The target is a bacterial protein of the YhcH/YjgK/YiaL family: MILAPLAHAERYLALHPLFSEAFAFLRRFDLDTLAPGIHAVRGDSVFAIVEAAEGRTREAARLESHRRYIDIQLILEGVDEMGWRPLSQCRQPLGDHDEDRDIRFFADAPATWVAAHAGMFCVFFPEDAHAPLVSSGPLRKVVMKVAVDASP

The starting design is a 69-residue minibinder: RILSPLAERVVRMIRKALKRNGLSDDEIDRVVDYLVDEHGGEPGDLYYYYQNFEYDDDFFRDFRNDFFR

A model of the two together, with the target as the first chain:
């Protein structure tokens, strides 16, 4: 997993051929005005989910994993505290992987917690189980989905 | 109508949400055809319906009552 300010994104562009396109979307001057919901960037290989949430307790948060997509989660407002655990250490699945949502949940406790403030992003690869949206108040974020096997 | 790959994925998500809400396959086909025609297959517009069908029981109940009247 990665936690960094958006200004440092250049350091990570070599990790996937479509990261430059994903981070270009996150640098849009009109990013803060985008409507909530899903925005196509490059077919279904790169897309964005604009999200507003009230925040939840650590106890209400569950570890989730994705198989088809890498998450790049940029915080626009508030603080998103995120639990993390290597997927290889998750032993308590909460049902099967949902192929269309590209998600599986786990009852395992996070091993580590990080706090992403406004202007910071996290990258979660398929091996990074993560429990997002923990906050004492409302938050706003953009989640980029980048297909693992896609290229320009 | 030809749907973009993202819209096709959102349609599959809608179908699952409607199934979980108790609609038959024939009812699901009717709702999906209506939504795609109404919104031109736009992923953002379809995603709005997915979220409400999945997470808002009042929205689904009102939609079902109006659509199948």
């Amino acid at each position: 997993m990665i936690l960094a300010p958006l200004a440092h994104a250049e350091r990570y562009l070599a990790l996937h051929p479509l990261f430059s396109e994903a981070f270009a979307f996150l640098r849009r001057f009109d990013l803060d005005t985008l409507a909530p919901g899903i925005h196509a960037v490059r077919g279904d290989s790169v897309f964005a989910i604009v999200e507003a949430a009230e925040g939840r307790t650590r106890e209400a948060a569950r570890l989730e994993s994705h198989r088809r997509y890498i998450d790049i989660q940029l915080i626009l407002e508030g603080v998103d505290e995120m639990g993390w655990r290597p997927l290889s250490q998750c032993r308590q699945p909460l049902g099967d992987h949902d192929e269309d949502r590209d998600i599986r949940f786990f009852a395992d406790a996070p091993a580590t917690w990080v706090a992403a403030h406004a202007g910071m992003f996290c990258v979660f690869f398929p091996e990074d189980a993560h429990a997002p949206l923990v906050s004492s108040g409302p938050l706003r974020k953009v989640v980029m989905k980048v297909a693992v096997d896609a290229s320009p | 109508r030809i749907l973009s790959p993202l819209a096709e994925r959102v349609v599959r998500m809608i179908r699952k949400a409607l199934k979980r809400n108790g609609l038959s396959d024939d009812e699901i086909d009717r709702v999906v055809d209506y939504l795609v025609d109404e919104h031109g297959g736009e992923p953002g517009d379809l995603y709005y319906y997915y979220q409400n069908f999945e997470y808002d029981d009042d929205f689904f109940r009102d939609f079902r009552n109006d659509f199948f009247r």

The site combines target strands, carrying I38, H39, A40, F47, I49 and Y69, with loops carrying G37, G43, D44, R68, D98, D100 and R101. The strand side chains are mostly nonpolar, and the loops are rich in charge.

On binder helix 1, P5 rests against target D44, L6 and R9 reach the strands, and R12, M13 and K16 meet the loop running from D98 to R101. On binder helix 3, Y47 lies against target G37 and I38, while E54 forms a salt bridge with target R101.

All structures and outcomes here are computed, and no binding was measured. Each step makes one mutation in the parent, the best design so far.

## Step 1: Q51R

Q51R produces essentially unaltered predicted binding. Neither the glutamine nor the arginine at this helix 3 position makes a lasting contact with the target, so the added charge has no evident partner. The parent keeps Q51.

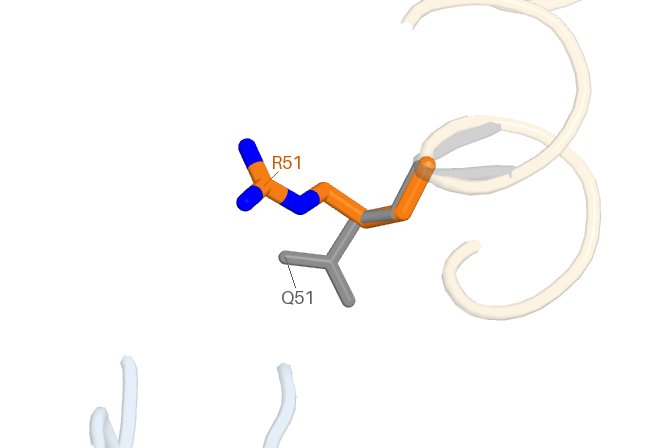
Q51R, with the old side chain in gray and the new in orange; target residues, blue when drawn, are too distant to appear. Each close-up shows one of several predicted models, with close polar atoms joined by dashes; the text follows the consensus of the predictions, so the two can differ.

## Step 2: L6V

With L6V, predicted binding comes out weaker than for the parent. L6, on helix 1, nestles among target I38, A40, D44 and F47, whereas the valine variant cannot be placed reliably on the target. Valine is shorter and branches next to the backbone, so it probably fills this space less well. L6 stays.

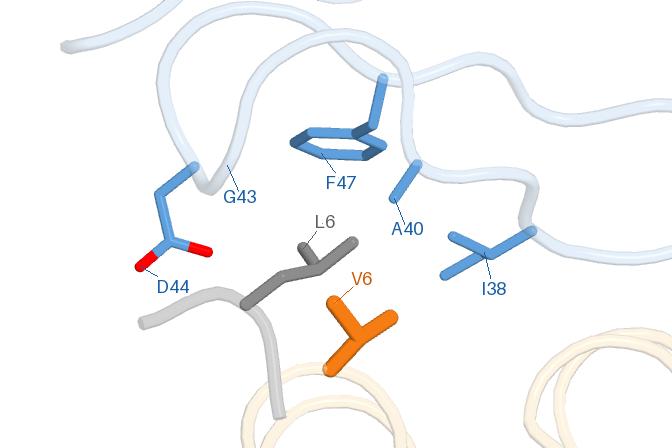
L6V beside target I38, A40, G43, D44 and F47.

## Step 3: E8A

Modelled binding with E8A holds. This helix 1 position has no stable contact with the target as either glutamate or alanine. Elsewhere, binder M13 loses its packing against target R101, apparently at little cost. The mutation is not carried forward.

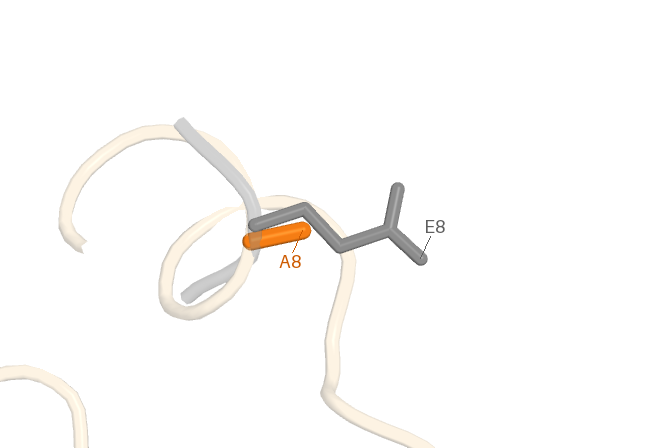
E8A, with no target residue near enough to draw.

## Step 4: Y50L

The computed binding outlook for Y50L is likely negative. Y50, on helix 3, only grazes target R101, yet the leucine variant has no dependable bound position. So light a contact hardly explains the loss, though the ring may help support the binder's own helices. The parent retains Y50.

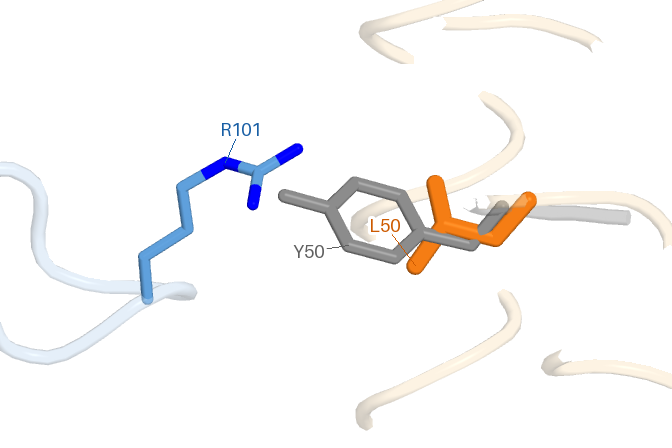
Y50L next to target R101.

## Step 5: Y55T

Y55T leaves this binder's predicted affinity about unchanged. The tyrosine, also on helix 3, brushes target R101, and the smaller threonine makes no persistent contact. That glancing touch appears dispensable, but removing it brings no gain, and Y55 remains.

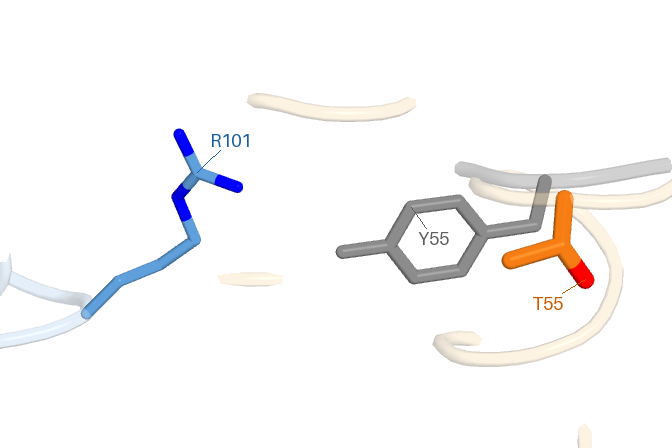
Y55T and nearby target R101.

## Step 6: L6F

The binder bearing L6F is predicted to engage the target less tightly than the parent does. Leucine's fit against target I38, A40, D44 and F47 gives way to an uncertain docking. Phenylalanine is hydrophobic too, but larger and flatter. Taken with L6V, this suggests that shape matters here as well as hydrophobicity. L6 is kept.

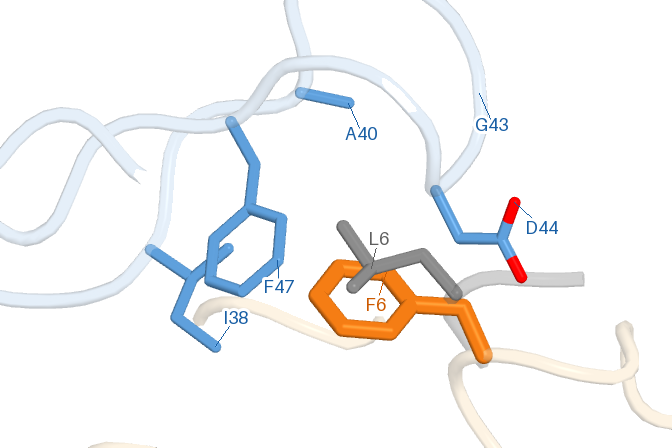
L6F among target I38, A40, G43, D44 and F47.

## Step 7: R20I

What R20I produces is far tighter predicted binding. R20, on helix 1, has no steady partner on the target, while I20 lightly touches target R101. Elsewhere, binder K16 gains packing against target D98, and binder Y47 against target I49. Target D100 loses its salt bridges to binder R12 and K16 and its packing with M13.

The isoleucine's own contact seems too small for such a gain. Removing a positive charge near target R101 may let the binder settle more favorably. The R20I design becomes the parent.

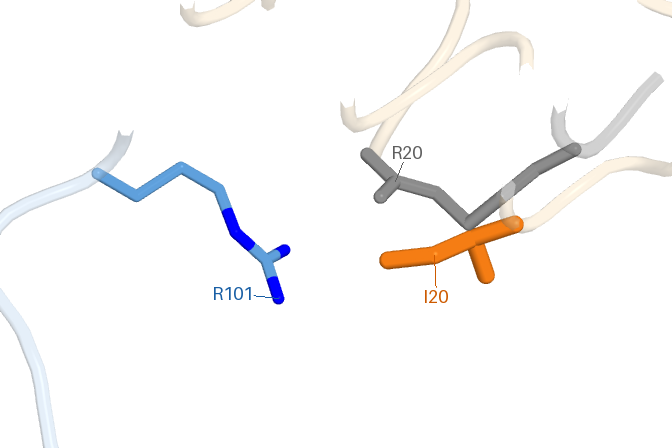
R20I beside target R101.

## Step 8: L6H

With L6H, modelled binding comes out far weaker than for the parent. L6 now sits against target I38, A40 and F47, and the histidine variant finds no convincing placement. A polar ring probably pays a price for shedding water against these nonpolar side chains. The mutation is dropped.

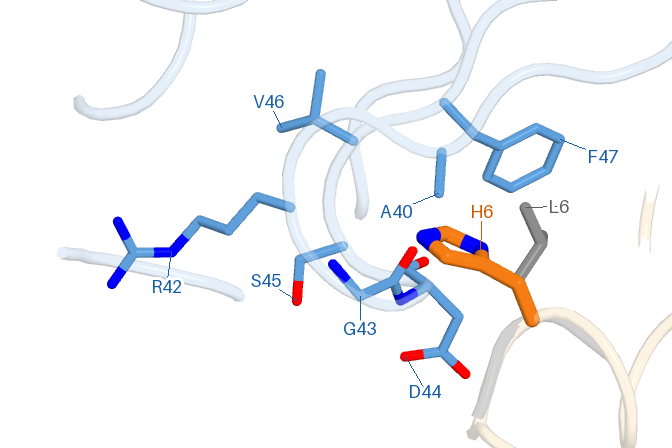
L6H laid onto the parent's pose, with target A40, F47 and the stretch from R42 to V46.

## Step 9: V10I

Predicted binding with V10I worsens sharply. V10, on helix 1, just reaches target I38, and with isoleucine the bound arrangement becomes uncertain. The mutation adds only one methylene group, so space may be tight here, either against the target or within the binder. The contacts alone do not settle the cause. V10 stays.

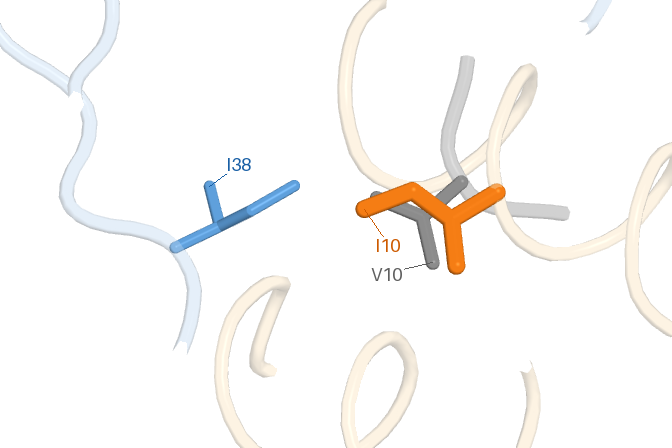
V10I next to target I38.

## Step 10: G44S

For G44S, the computed binding outlook is likely positive. Glycine and serine both skim target I38 from helix 3, so the contacts do not account for the gain. Serine restricts the backbone more than glycine does and might steady this part of the binder. G44S joins R20I in the parent.

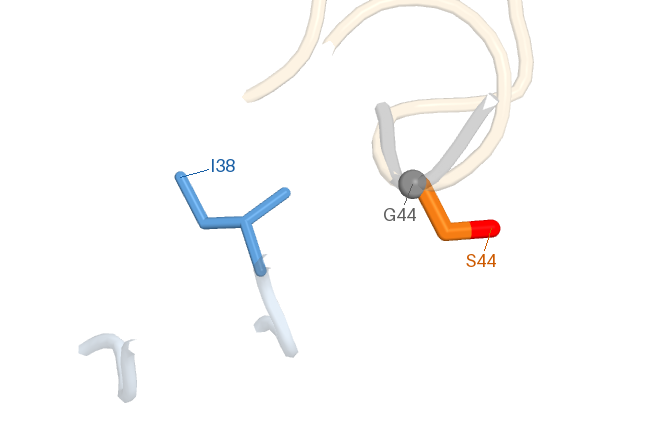
G44S and neighboring target I38.

## Step 11: N52Q

N52Q keeps the expected affinity roughly where it is. The mutation lengthens an amide side chain on helix 3, but neither version holds a contact with the target, which fits the neutral result. The parent keeps N52.

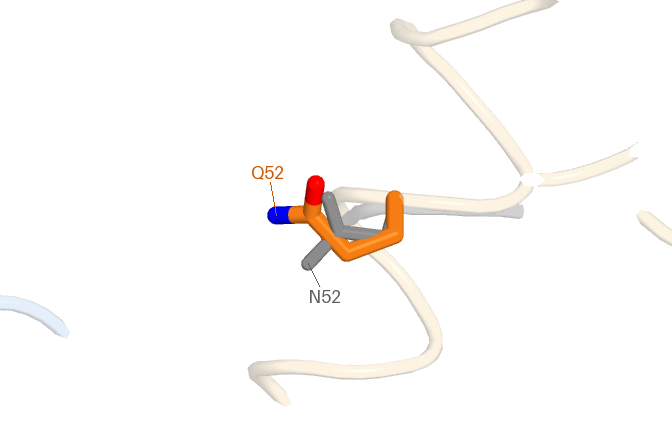
N52Q, with no target residue within drawing distance.

## Step 12: Y47G

The binder bearing Y47G is predicted to engage the target far less tightly than the parent does. Y47 spreads from helix 3 across target G37, I38 and I49, and without it the binder has no well-defined place on the target. Glycine removes that broad aromatic surface and may also loosen the helix. Y47 is retained.

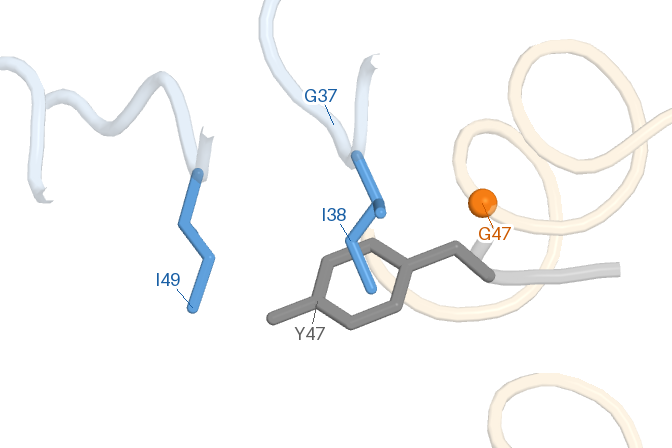
Y47G facing target G37, I38 and I49.

## Step 13: I20R

I20R produces weaker predicted binding. It reverses step 7, now with S44 present, and replaces a light touch on target R101 with a positive charge close to that arginine. Target D100 regains its salt bridge with binder R12 and its packing with M13, while binder R9 loses its packing against target F47.

The result supports the idea that repulsion from target R101 is costly, and the restored contacts evidently do not compensate. I20 stays.

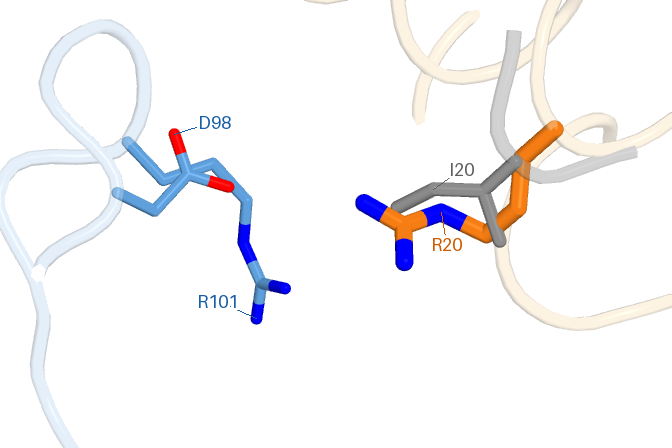
I20R with target D98 and R101.

## Step 14: R12N

With R12N, computed binding comes out about equal to the parent's. R12, on helix 1, lies near the like-charged target R68, whereas asparagine makes a faint contact with target D100. Removing a like-charge pairing does not always help, perhaps because water screens this one. R12 remains.

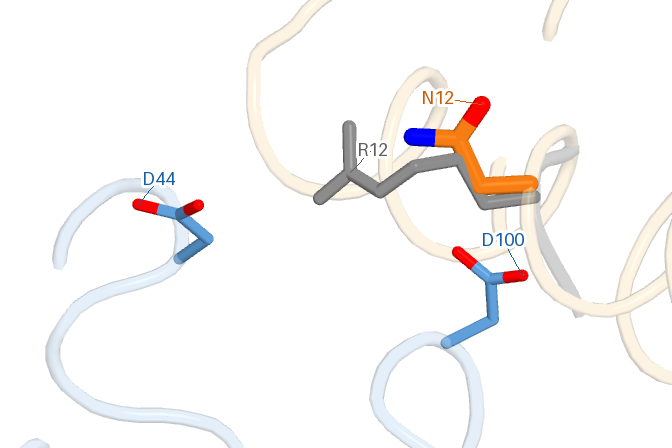
R12N with target D44 and D100.

## Step 15: L6R

Modelled binding with L6R worsens greatly. The leucine's packing against target I38, A40 and F47 is replaced by no trustworthy bound arrangement. Arginine is long and charged, and probably suits this nonpolar patch poorly even with the acidic target D44 nearby. The parent keeps L6.

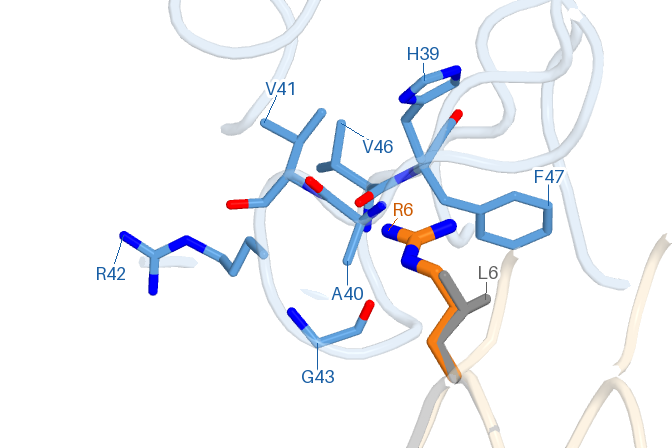
L6R laid onto the parent's pose, with target H39 through G43, V46 and F47.

## Step 16: R9L

The predicted binding outlook for R9L is likely positive. In the parent, R9 on helix 1 lies against target F47 and Y69, hydrogen bonds to Y69 and forms a salt bridge with target D44, but it also sits close to the positive target R68. Leucine keeps the packing on both rings and gives up the polar interactions, favorable and unfavorable alike.

Nonpolar packing without the repulsion seems to be worth more than the lost hydrogen bond and salt bridge. R9L is carried forward.

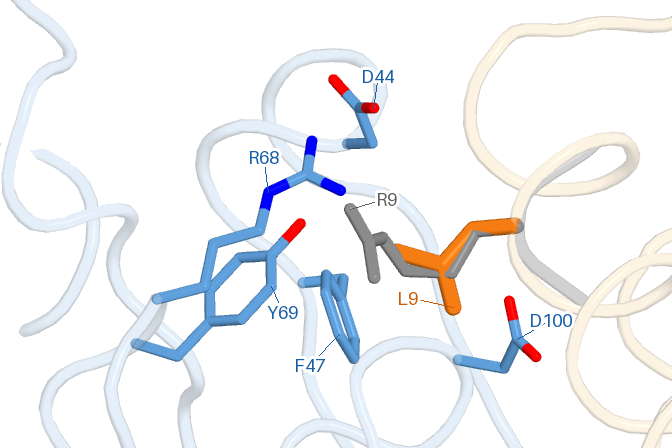
R9L among target D44, F47, R68, Y69 and D100.

## The resulting design

The best design overall carries R9L, R20I and G44S, and is predicted to bind far better than the starting design: RILSPLAELVVRMIRKALKINGLSDDEIDRVVDYLVDEHGGEPSDLYYYYQNFEYDDDFFRDFRNDFFR

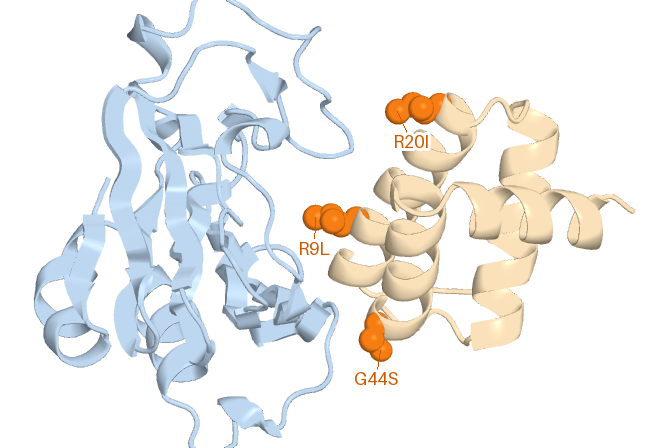
The whole final complex, with the target in pale blue, the binder in pale orange and the side chains changed by R9L, R20I and G44S as orange spheres.

## What this target wants from a binder

The final interface is modelled with confidence, and the predictions favor a closely fitted nonpolar center over the target's strands. Binder L6 covers target I38, A40 and F47, binder L9 meets target F47 and Y69, and binder V10 rests on target I38. From helix 3, the ring of binder Y47 spans target G37, I38 and I49. The preferred side chains are therefore leucine at 6 and 9, the compact valine at 10 and tyrosine at 47, with serine favored over glycine at 44.

Around this center, binder P5 lies against target G43 and D44, and binder Y50 against target R101, where tyrosine fares better than leucine. Binder K16 pairs with target D98, and binder E54 with target R101. These complementary charges look suitable, although no step tests them directly. Near target R68 and R101, the predictions favor uncharged, aliphatic side chains over arginine at binder positions 9 and 20.

The predictions argue against making binder position 6 smaller, bulkier or polar, enlarging V10 to isoleucine, or removing the rings at 47 and 50. They are largely indifferent to the mutations tried at binder positions 8, 12, 51, 52 and 55.